The starting design was a 78-residue minibinder of three helices, with the first two resting against its target, the sulfur carrier subunit of molybdopterin synthase from Mycobacterium tuberculosis. All structures and effects described here were computed, not measured.

Target sequence: MIKVNVLYFGAVREACDETPREEVEVQNGTDVGNLVDQLQQKYPRLRDHCQRVQMAVNQFIAPLSTVLGDGDEVAFIPQVAGG

Starting binder: RSERERREAIREFDRLFGKVAREEAEEVGVSLRTFYRLFRPNYLKAFEAKLREKGLGEATIRRRIRYIDEYLEEIEAQ

Predicted structure:
């Protein structure tokens, strides 16, 4: 098991029970896509946002296939309203 | 003259988005530098939309977006 830190911004935070950040345990070898699937089960409303977010690992946009390491920081980057 | 335009663009950007950015960064527990590193493309797009709402021409929009891009890069470098 490894622990990652998940950051929830804006509307994503609302979909995750107003949680701004949390530590999440995942199996060794988990990638970003697996993490997102796990979090969607915990926060059903998150599914409404997943097609419109970018994912970042350690402050860089990363594909869903990115394998996570212990202590990694994973962020949901929602769209910003034009106004 | 261009320095005045740059300062005016930055002031307007900060008026529109600066408080929200600082509040979001604080809420999530990241620095403003980290916040803009993550959201830079999103905020440039949002600012461009605001400039188009004002009816500005393409050259002016492109120039002002460049000023904000450089401004955000400076924040990220701190």
């Amino acid at each position: 098991m490894i622990k990652v830190n998940v950051l929830y911004f804006g509307a994503v935070r609302e979909a995750c029970d107003e949680t701004p950040r949390e530590e999440v345990e995942v199996q060794n070898g988990t990638d970003v896509g697996n993490l997102v699937d796990q979090l969607q089960q915990k926060y059903p409303r998150l599914r409404d946002h997943c097609q419109r977010v970018q994912m970042a690992v350690n402050q860089f946009i990363a594909p869903l296939s990115t394998v996570l390491g212990d202590g990694d920081e994973v962020a949901f980057i929602p769209q910003v309203a034009g106004g | 003259r261009s320095e005045r335009e740059r300062r005016e663009a930055i002031r307007e950007f900060d008026r529109l988005f600066g408080k929200v950015a600082r509040e979001e960064a604080e809420e999530v527990g990241v620095s403003l530098r980290t916040f803009y590193r993550l959201f830079r493309p999103n905020y440039l797009k949002a600012f461009e939309a605001k400039l188009r709402e004002k009816g500005l021409g393409e050259a002016t929009i492109r120039r002002r977006i460049r000023y904000i891009d450089e401004y955000l890069e400076e924040i990220e470098a701190q």

On helix 1, binder Glu24 hydrogen-bonded to the backbone of target Gly10 and formed a salt bridge with target Arg13, which binder Glu27 also touched. Binder Val28, Val30, Phe35, Leu38 and Phe39 gathered around target Phe9. Farther along helix 2, binder Asn42, Tyr43 and Lys50 followed the target's tail from Pro78 to Gly82.

Every change was made in the binder, and each design was compared with its parent, the best design up to that point.

## Design 1: positions 14, 28, 42 and 59

Changing Asp14 to Glu, Val28 to Ala, Asn42 to Pro and Ala59 to Gly was predicted to be neutral. The smaller Ala28 lost target Leu7 but kept target Phe9 and its backbone hydrogen bond to target Arg21. Pro42 still touched target Val80, although it could not donate asparagine's hydrogen bond to the backbone of target Pro78. Positions 14 and 59 made no lasting contact, and the starting design remained the parent.

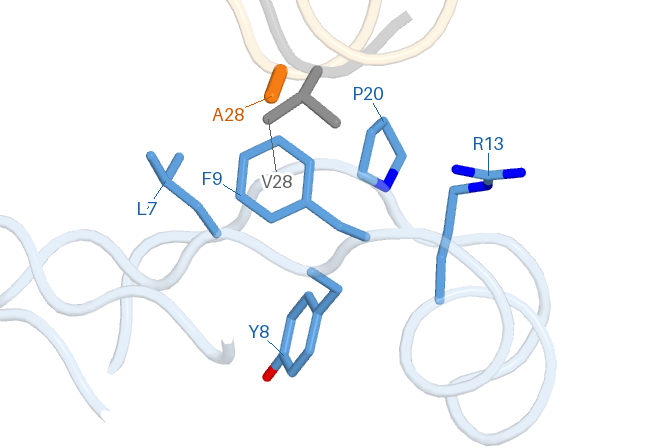
Val28 to Ala near target Leu7 and Phe9, with the old side chain gray, the new one orange and target residues blue. Each close-up shows one of several predicted models, with close polar atoms joined by dashes; only those that persist from model to model count as bonds in the text.

## Design 2: positions 17, 27, 37 and 42

With Phe17 to Thr, Glu27 to Asp, Arg37 to Leu and Asn42 to Glu, predicted binding was far weaker. Thr17 lost a faint contact with the target's tail, and Leu37 only grazed target Gln59, whereas arginine had lain against target Gln59 and Phe60. Asp27 formed a salt bridge with target Arg13, and the hydrogen bond from position 42 moved to the backbone of target Val80. No single change could be blamed.

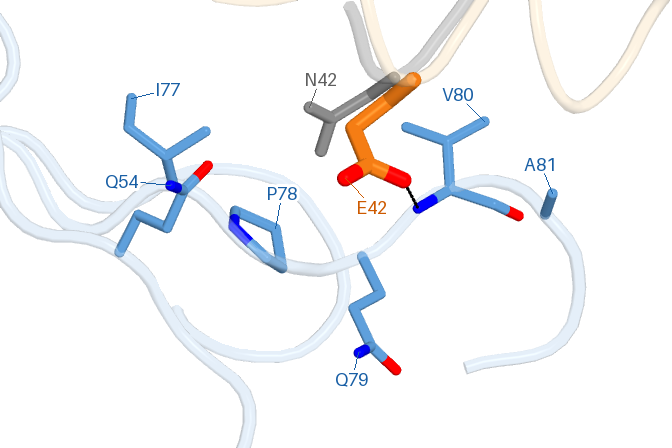
Asn42 to Glu beside target Pro78, Gln79 and Val80.

## Design 3: positions 24, 38, 39 and 42

Glu24 to Gln, Leu38 to Met, Phe39 to Met and Asn42 to Glu together lowered computed binding. Uncharged Gln24 kept the hydrogen bond to target Gly10 but lost the salt bridge to target Arg13. Met38 preserved leucine's contacts and added target Ala56, while Met39 lost target Val80 and Glu42 lost the bond to target Pro78. The missing polar interactions may have contributed.

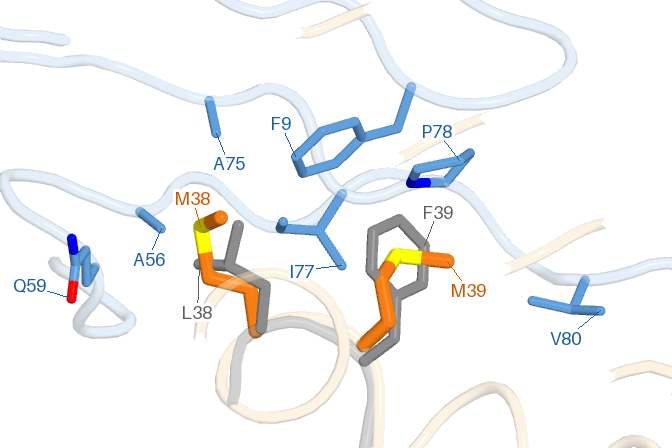
Leu38 to Met and Phe39 to Met among target Phe9, Ala56, Ile77 and Pro78.

## Design 4: positions 27 and 39

Pairing Glu27 to Met with Phe39 to Met left predicted binding about the same. Met27 lay against target Arg13 and also reached target Pro20. Met39 kept target Phe9 and Pro78 but gave up target Ile77 and Val80, so gains and losses may have balanced.

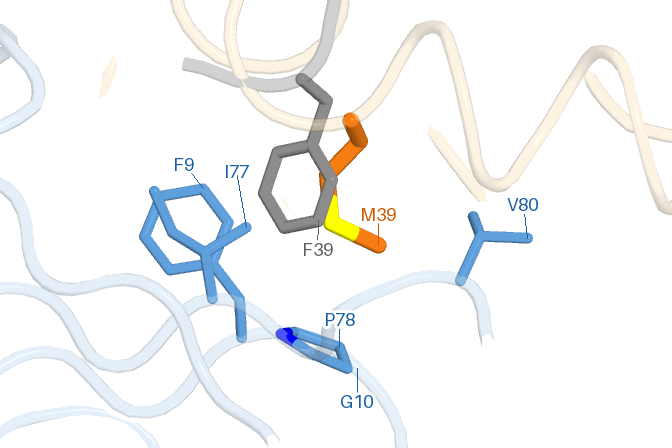
Phe39 to Met near target Phe9, Ile77, Pro78 and Val80.

## Design 5: positions 1, 27, 28 and 42

Arg1 to Met, Glu27 to Leu, Val28 to Pro and Asn42 to Arg were predicted to destabilize the complex severely. The binder could not be placed reliably, leaving no contacts to interpret. Proline lacks the backbone NH used in helical hydrogen bonds and may have disturbed the end of helix 1, but it was not tested alone.

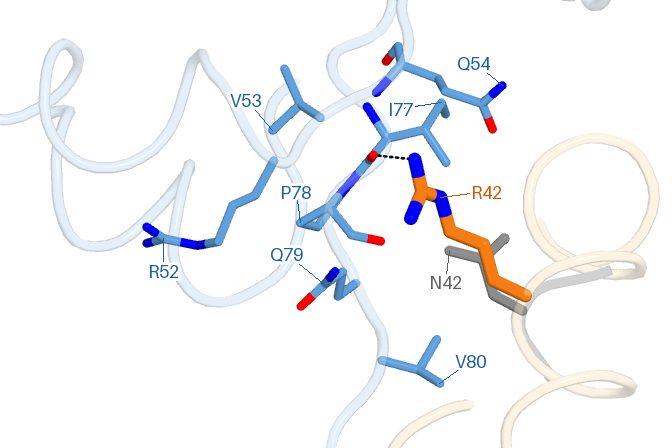
Asn42 to Arg with target Arg52, Gln54, Pro78 and Val80.

## Design 6: position 42

Asn42 to Tyr alone made little difference to computed binding. The ring spread over the target from Ile77 to Val80, and a hydrogen bond to target Gln54 replaced the one to target Pro78. Touching more of the target was evidently not enough.

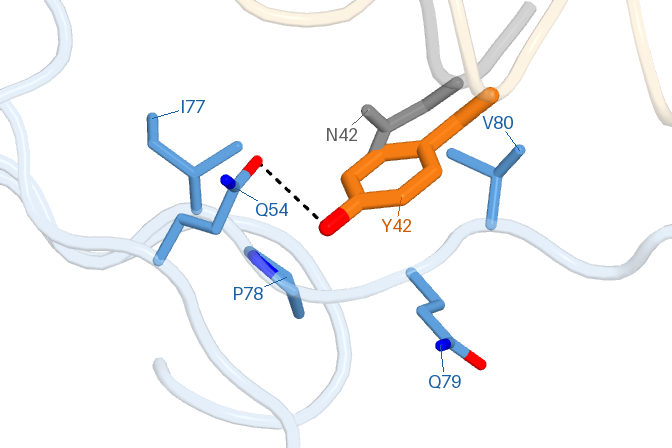
Asn42 to Tyr beside target Gln54 and Ile77 through Val80.

## Design 7: position 27

By itself, Glu27 to Met was predicted to be neutral. Methionine rested on target Arg13 as glutamate had, suggesting that this position did not need a negative charge. Arginine's long carbon stem can also accommodate a nonpolar neighbor.

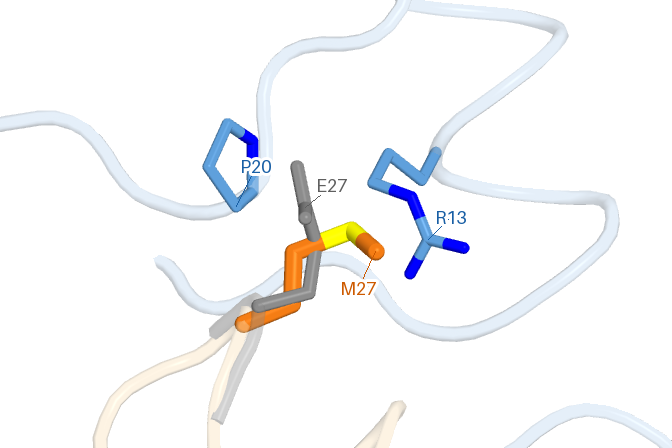
Glu27 to Met near target Arg13 and Pro20.

## Design 8: position 38

Computed binding fell sharply with Leu38 to Asn. Leucine had touched target Phe9, Gln59 and Ile77, whereas asparagine kept only the last. Binder Val28 and Asn42 also lost their hydrogen bonds. A polar amide probably suited this largely hydrophobic patch poorly, since burying it costs interactions with water.

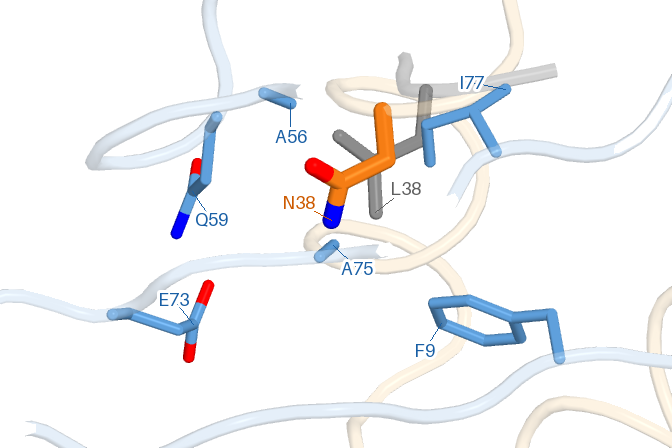
Leu38 to Asn among target Phe9, Gln59 and Ile77.

## Design 9: positions 27, 28, 39 and 42

Combining Glu27 to Met, Val28 to Ala, Phe39 to Met and Asn42 to Pro made predicted binding stronger. Met27 added target Pro20 to its contact with target Arg13. Ala28 and Met39 each touched less of the target than their predecessors but stayed on target Phe9. Pro42 gave up a hydrogen bond and settled against target Ile77 and Val80, suitable partners for its nonpolar ring.

All four changes had appeared in neutral designs, so the benefit seemed to depend on their combination. This design became the parent.

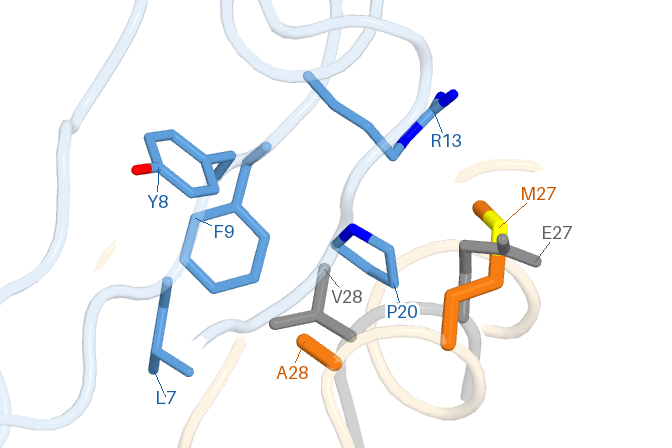
Val28 to Ala and Glu27 to Met near target Phe9, Arg13 and Pro20.

## Design 10: position 37

Arg37 to Leu had no appreciable effect on predicted binding. Arginine had leaned on target Phe60, while leucine merely brushed target Gln59. That aromatic contact appeared dispensable, and the parent was kept.

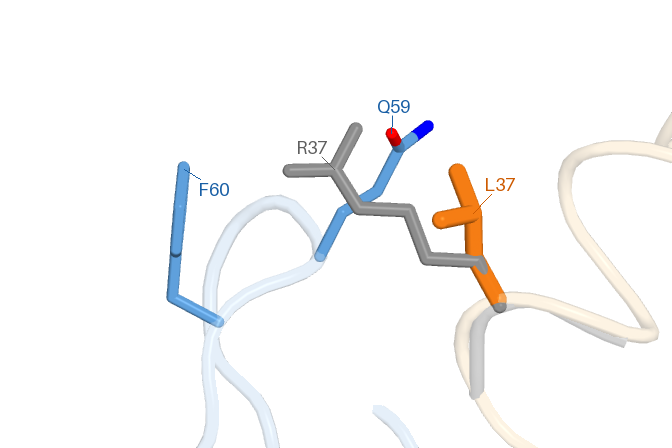
Arg37 to Leu beside target Gln59 and Phe60.

## Design 11: position 42

Pro42 to Tyr was predicted to be strongly deleterious. Tyrosine kept target Val80 but exchanged target Ile77 for Pro78. Binder Tyr43 and Ala46 slipped off target Val80, and binder Met27 left target Arg13, although new hydrogen bonds formed to target Gln59. Tyrosine had been an acceptable replacement for asparagine in design 6, so the newer arrangement probably relied on proline.

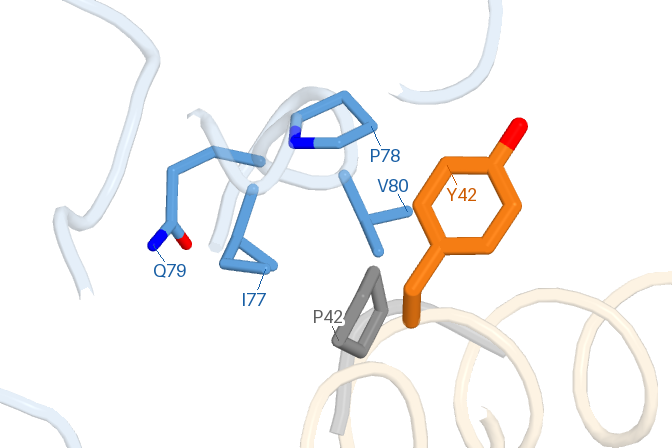
Pro42 to Tyr beside target Ile77, Pro78 and Val80.

## Design 12: positions 27, 28, 42 and 56

Met27 to Ala, Ala28 to Thr, Pro42 to Gly and Leu56 to Tyr sent computed binding far down. Ala27 no longer reached target Arg13, and Gly42 lost target Ile77 and scarcely met target Val80. Thr28 added target Pro20, while position 56 stayed off the interface. Reduced packing and glycine's flexibility were plausible causes, though neither was isolated.

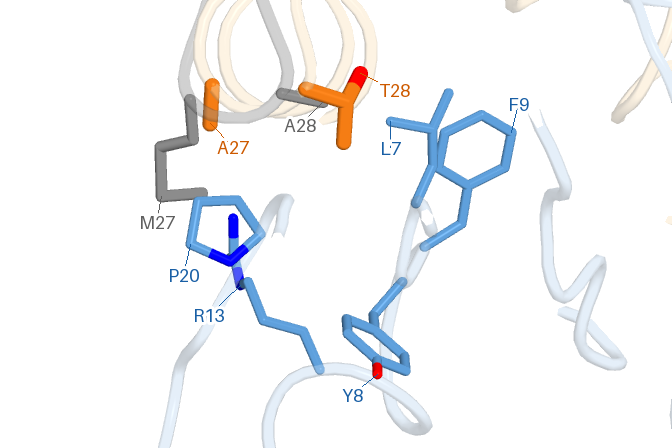
Ala28 to Thr and Met27 to Ala near target Phe9, Arg13 and Pro20.

## Design 13: position 14

Asp14 to Glu was predicted to stabilize the complex slightly and was carried forward. Neither side chain made steady contact with the target, so the contacts did not explain the gain. Glutamate's greater preference for helices may have helped.

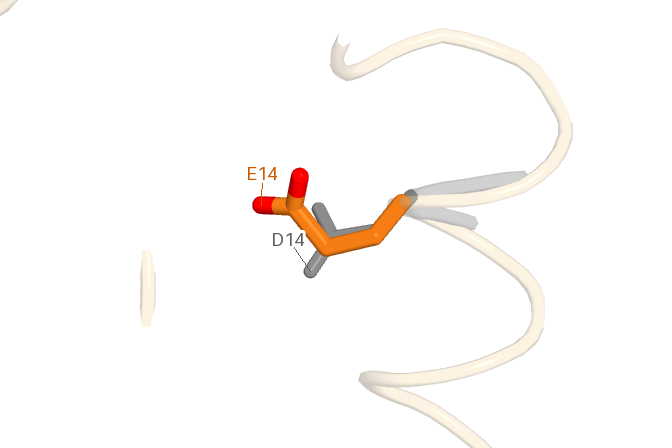
Asp14 to Glu, with no target residue close enough to be drawn.

## Design 14: positions 28 and 39

After Ala28 to Arg and Met39 to Leu, predicted binding was much weaker, and no trustworthy arrangement of the complex emerged. Both parent residues had touched target Phe9. A long, charged arginine may have fitted badly where alanine sat, but the branched leucine could also have contributed.

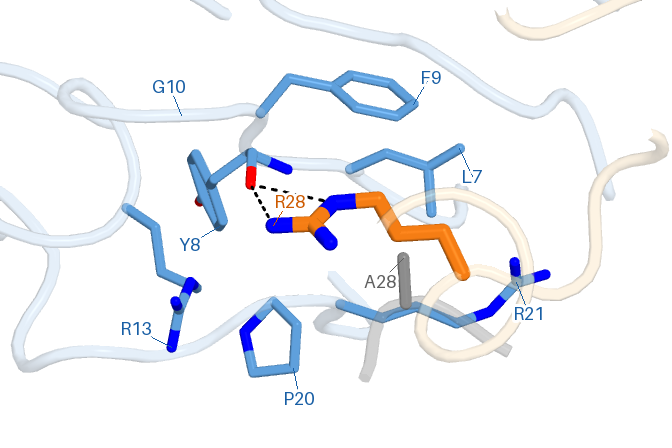
Ala28 to Arg with target Phe9, Arg13 and Arg21.

## Design 15: position 38

Leu38 to Ala caused a large drop in computed binding. Leucine had spanned target Phe9, Gln59, Ala75 and Ile77, whereas alanine only skimmed target Ala56, Gln59 and Ile77. Binder Met39 lost target Phe9 as well. Together with design 8, this suggested that position 38 needed both bulk and hydrophobicity.

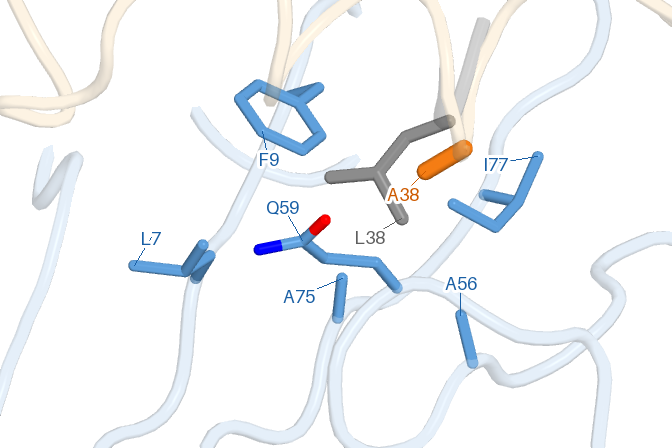
Leu38 to Ala among target Phe9, Ala56, Gln59, Ala75 and Ile77.

## Design 16: positions 23 and 73

Glu23 to Ser with Glu73 to Arg was predicted to be slightly beneficial, and both changes entered the parent. Neither position held a steady target contact before or after, leaving the gain unexplained at the interface. Making the binder less negative overall was one possible cause.

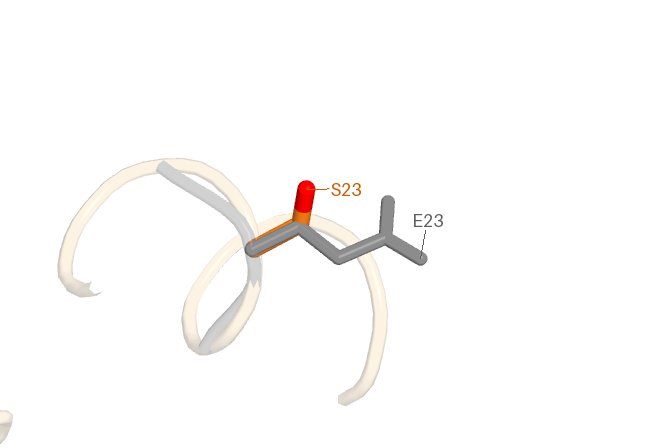
Glu23 to Ser, with no target residue near enough to show.

## Design 17: positions 27 and 46

Met27 to Tyr and Ala46 to Gln greatly weakened predicted binding. Tyr27 kept target Pro20 but lost target Arg13. Gln46 left target Val80 for target Ala81 and Gly82, hydrogen-bonding to the latter's backbone. Meanwhile, binder Leu38 lost target Ala75, and binder Met39 and Pro42 lost target Ile77. New contacts at the tip of the tail apparently could not replace this central packing.

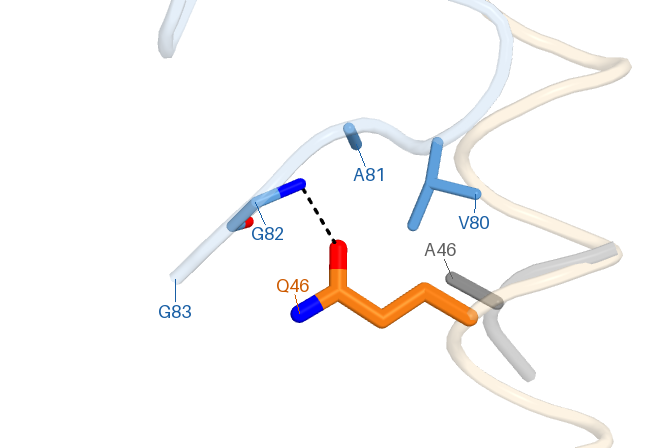
Ala46 to Gln beside target Val80 through Gly83.

## Design 18: positions 27, 29, 39 and 46

Met27 to Gln, Gly29 to Trp, Met39 to His and Ala46 to Ile were predicted to be highly deleterious. The binder's placement was too uncertain to assign contacts. Tryptophan may have strained the loop near target Arg21, and histidine put a polar ring where methionine had met target Phe9, Ile77 and Pro78, but the effects could not be separated.

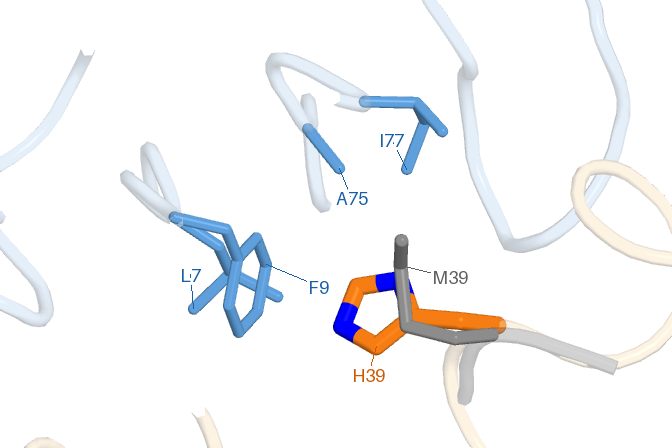
Met39 to His near target Phe9 and Ile77, with the old binder laid onto the new pose.

## The final design

Design 16 was the best overall, with far stronger predicted binding than the start. It carried Asp14 to Glu, Glu23 to Ser, Glu27 to Met, Val28 to Ala, Phe39 to Met, Asn42 to Pro and Glu73 to Arg.

Final binder: RSERERREAIREFERLFGKVARSEAEMAGVSLRTFYRLMRPPYLKAFEAKLREKGLGEATIRRRIRYIDEYLREIEAQ

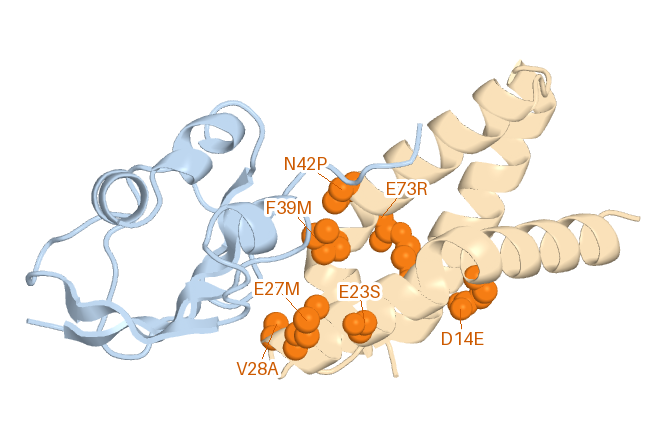
The final complex, with the target pale blue, the binder pale orange and side chains that differ from the start as orange spheres.

## What the target favored

The predictions favored a hydrophobic binder surface fitted around target Phe9, Ile77 and Val80. Binder Leu38 had the clearest support, since a smaller or a polar replacement alone sharply lowered computed binding. Around it, the preferred set was flexible methionines at 27 and 39, a small alanine at 28 and proline at 42, with the aromatic Phe35 and Tyr43 retained but never varied. An acidic residue at binder position 24 maintained the salt bridge to target Arg13, though its contribution was not isolated. Position 37 tolerated leucine, and changes away from the interface offered only slight gains.

The predictions argued against replacing Pro42 with tyrosine once that set was in place, and against trading contact with target Ile77 for contact with the tip of the tail. More tentatively, because these came with other changes, they disfavored proline or arginine at binder position 28, tryptophan at 29, histidine at 39, and glycine or a charged side chain at 42.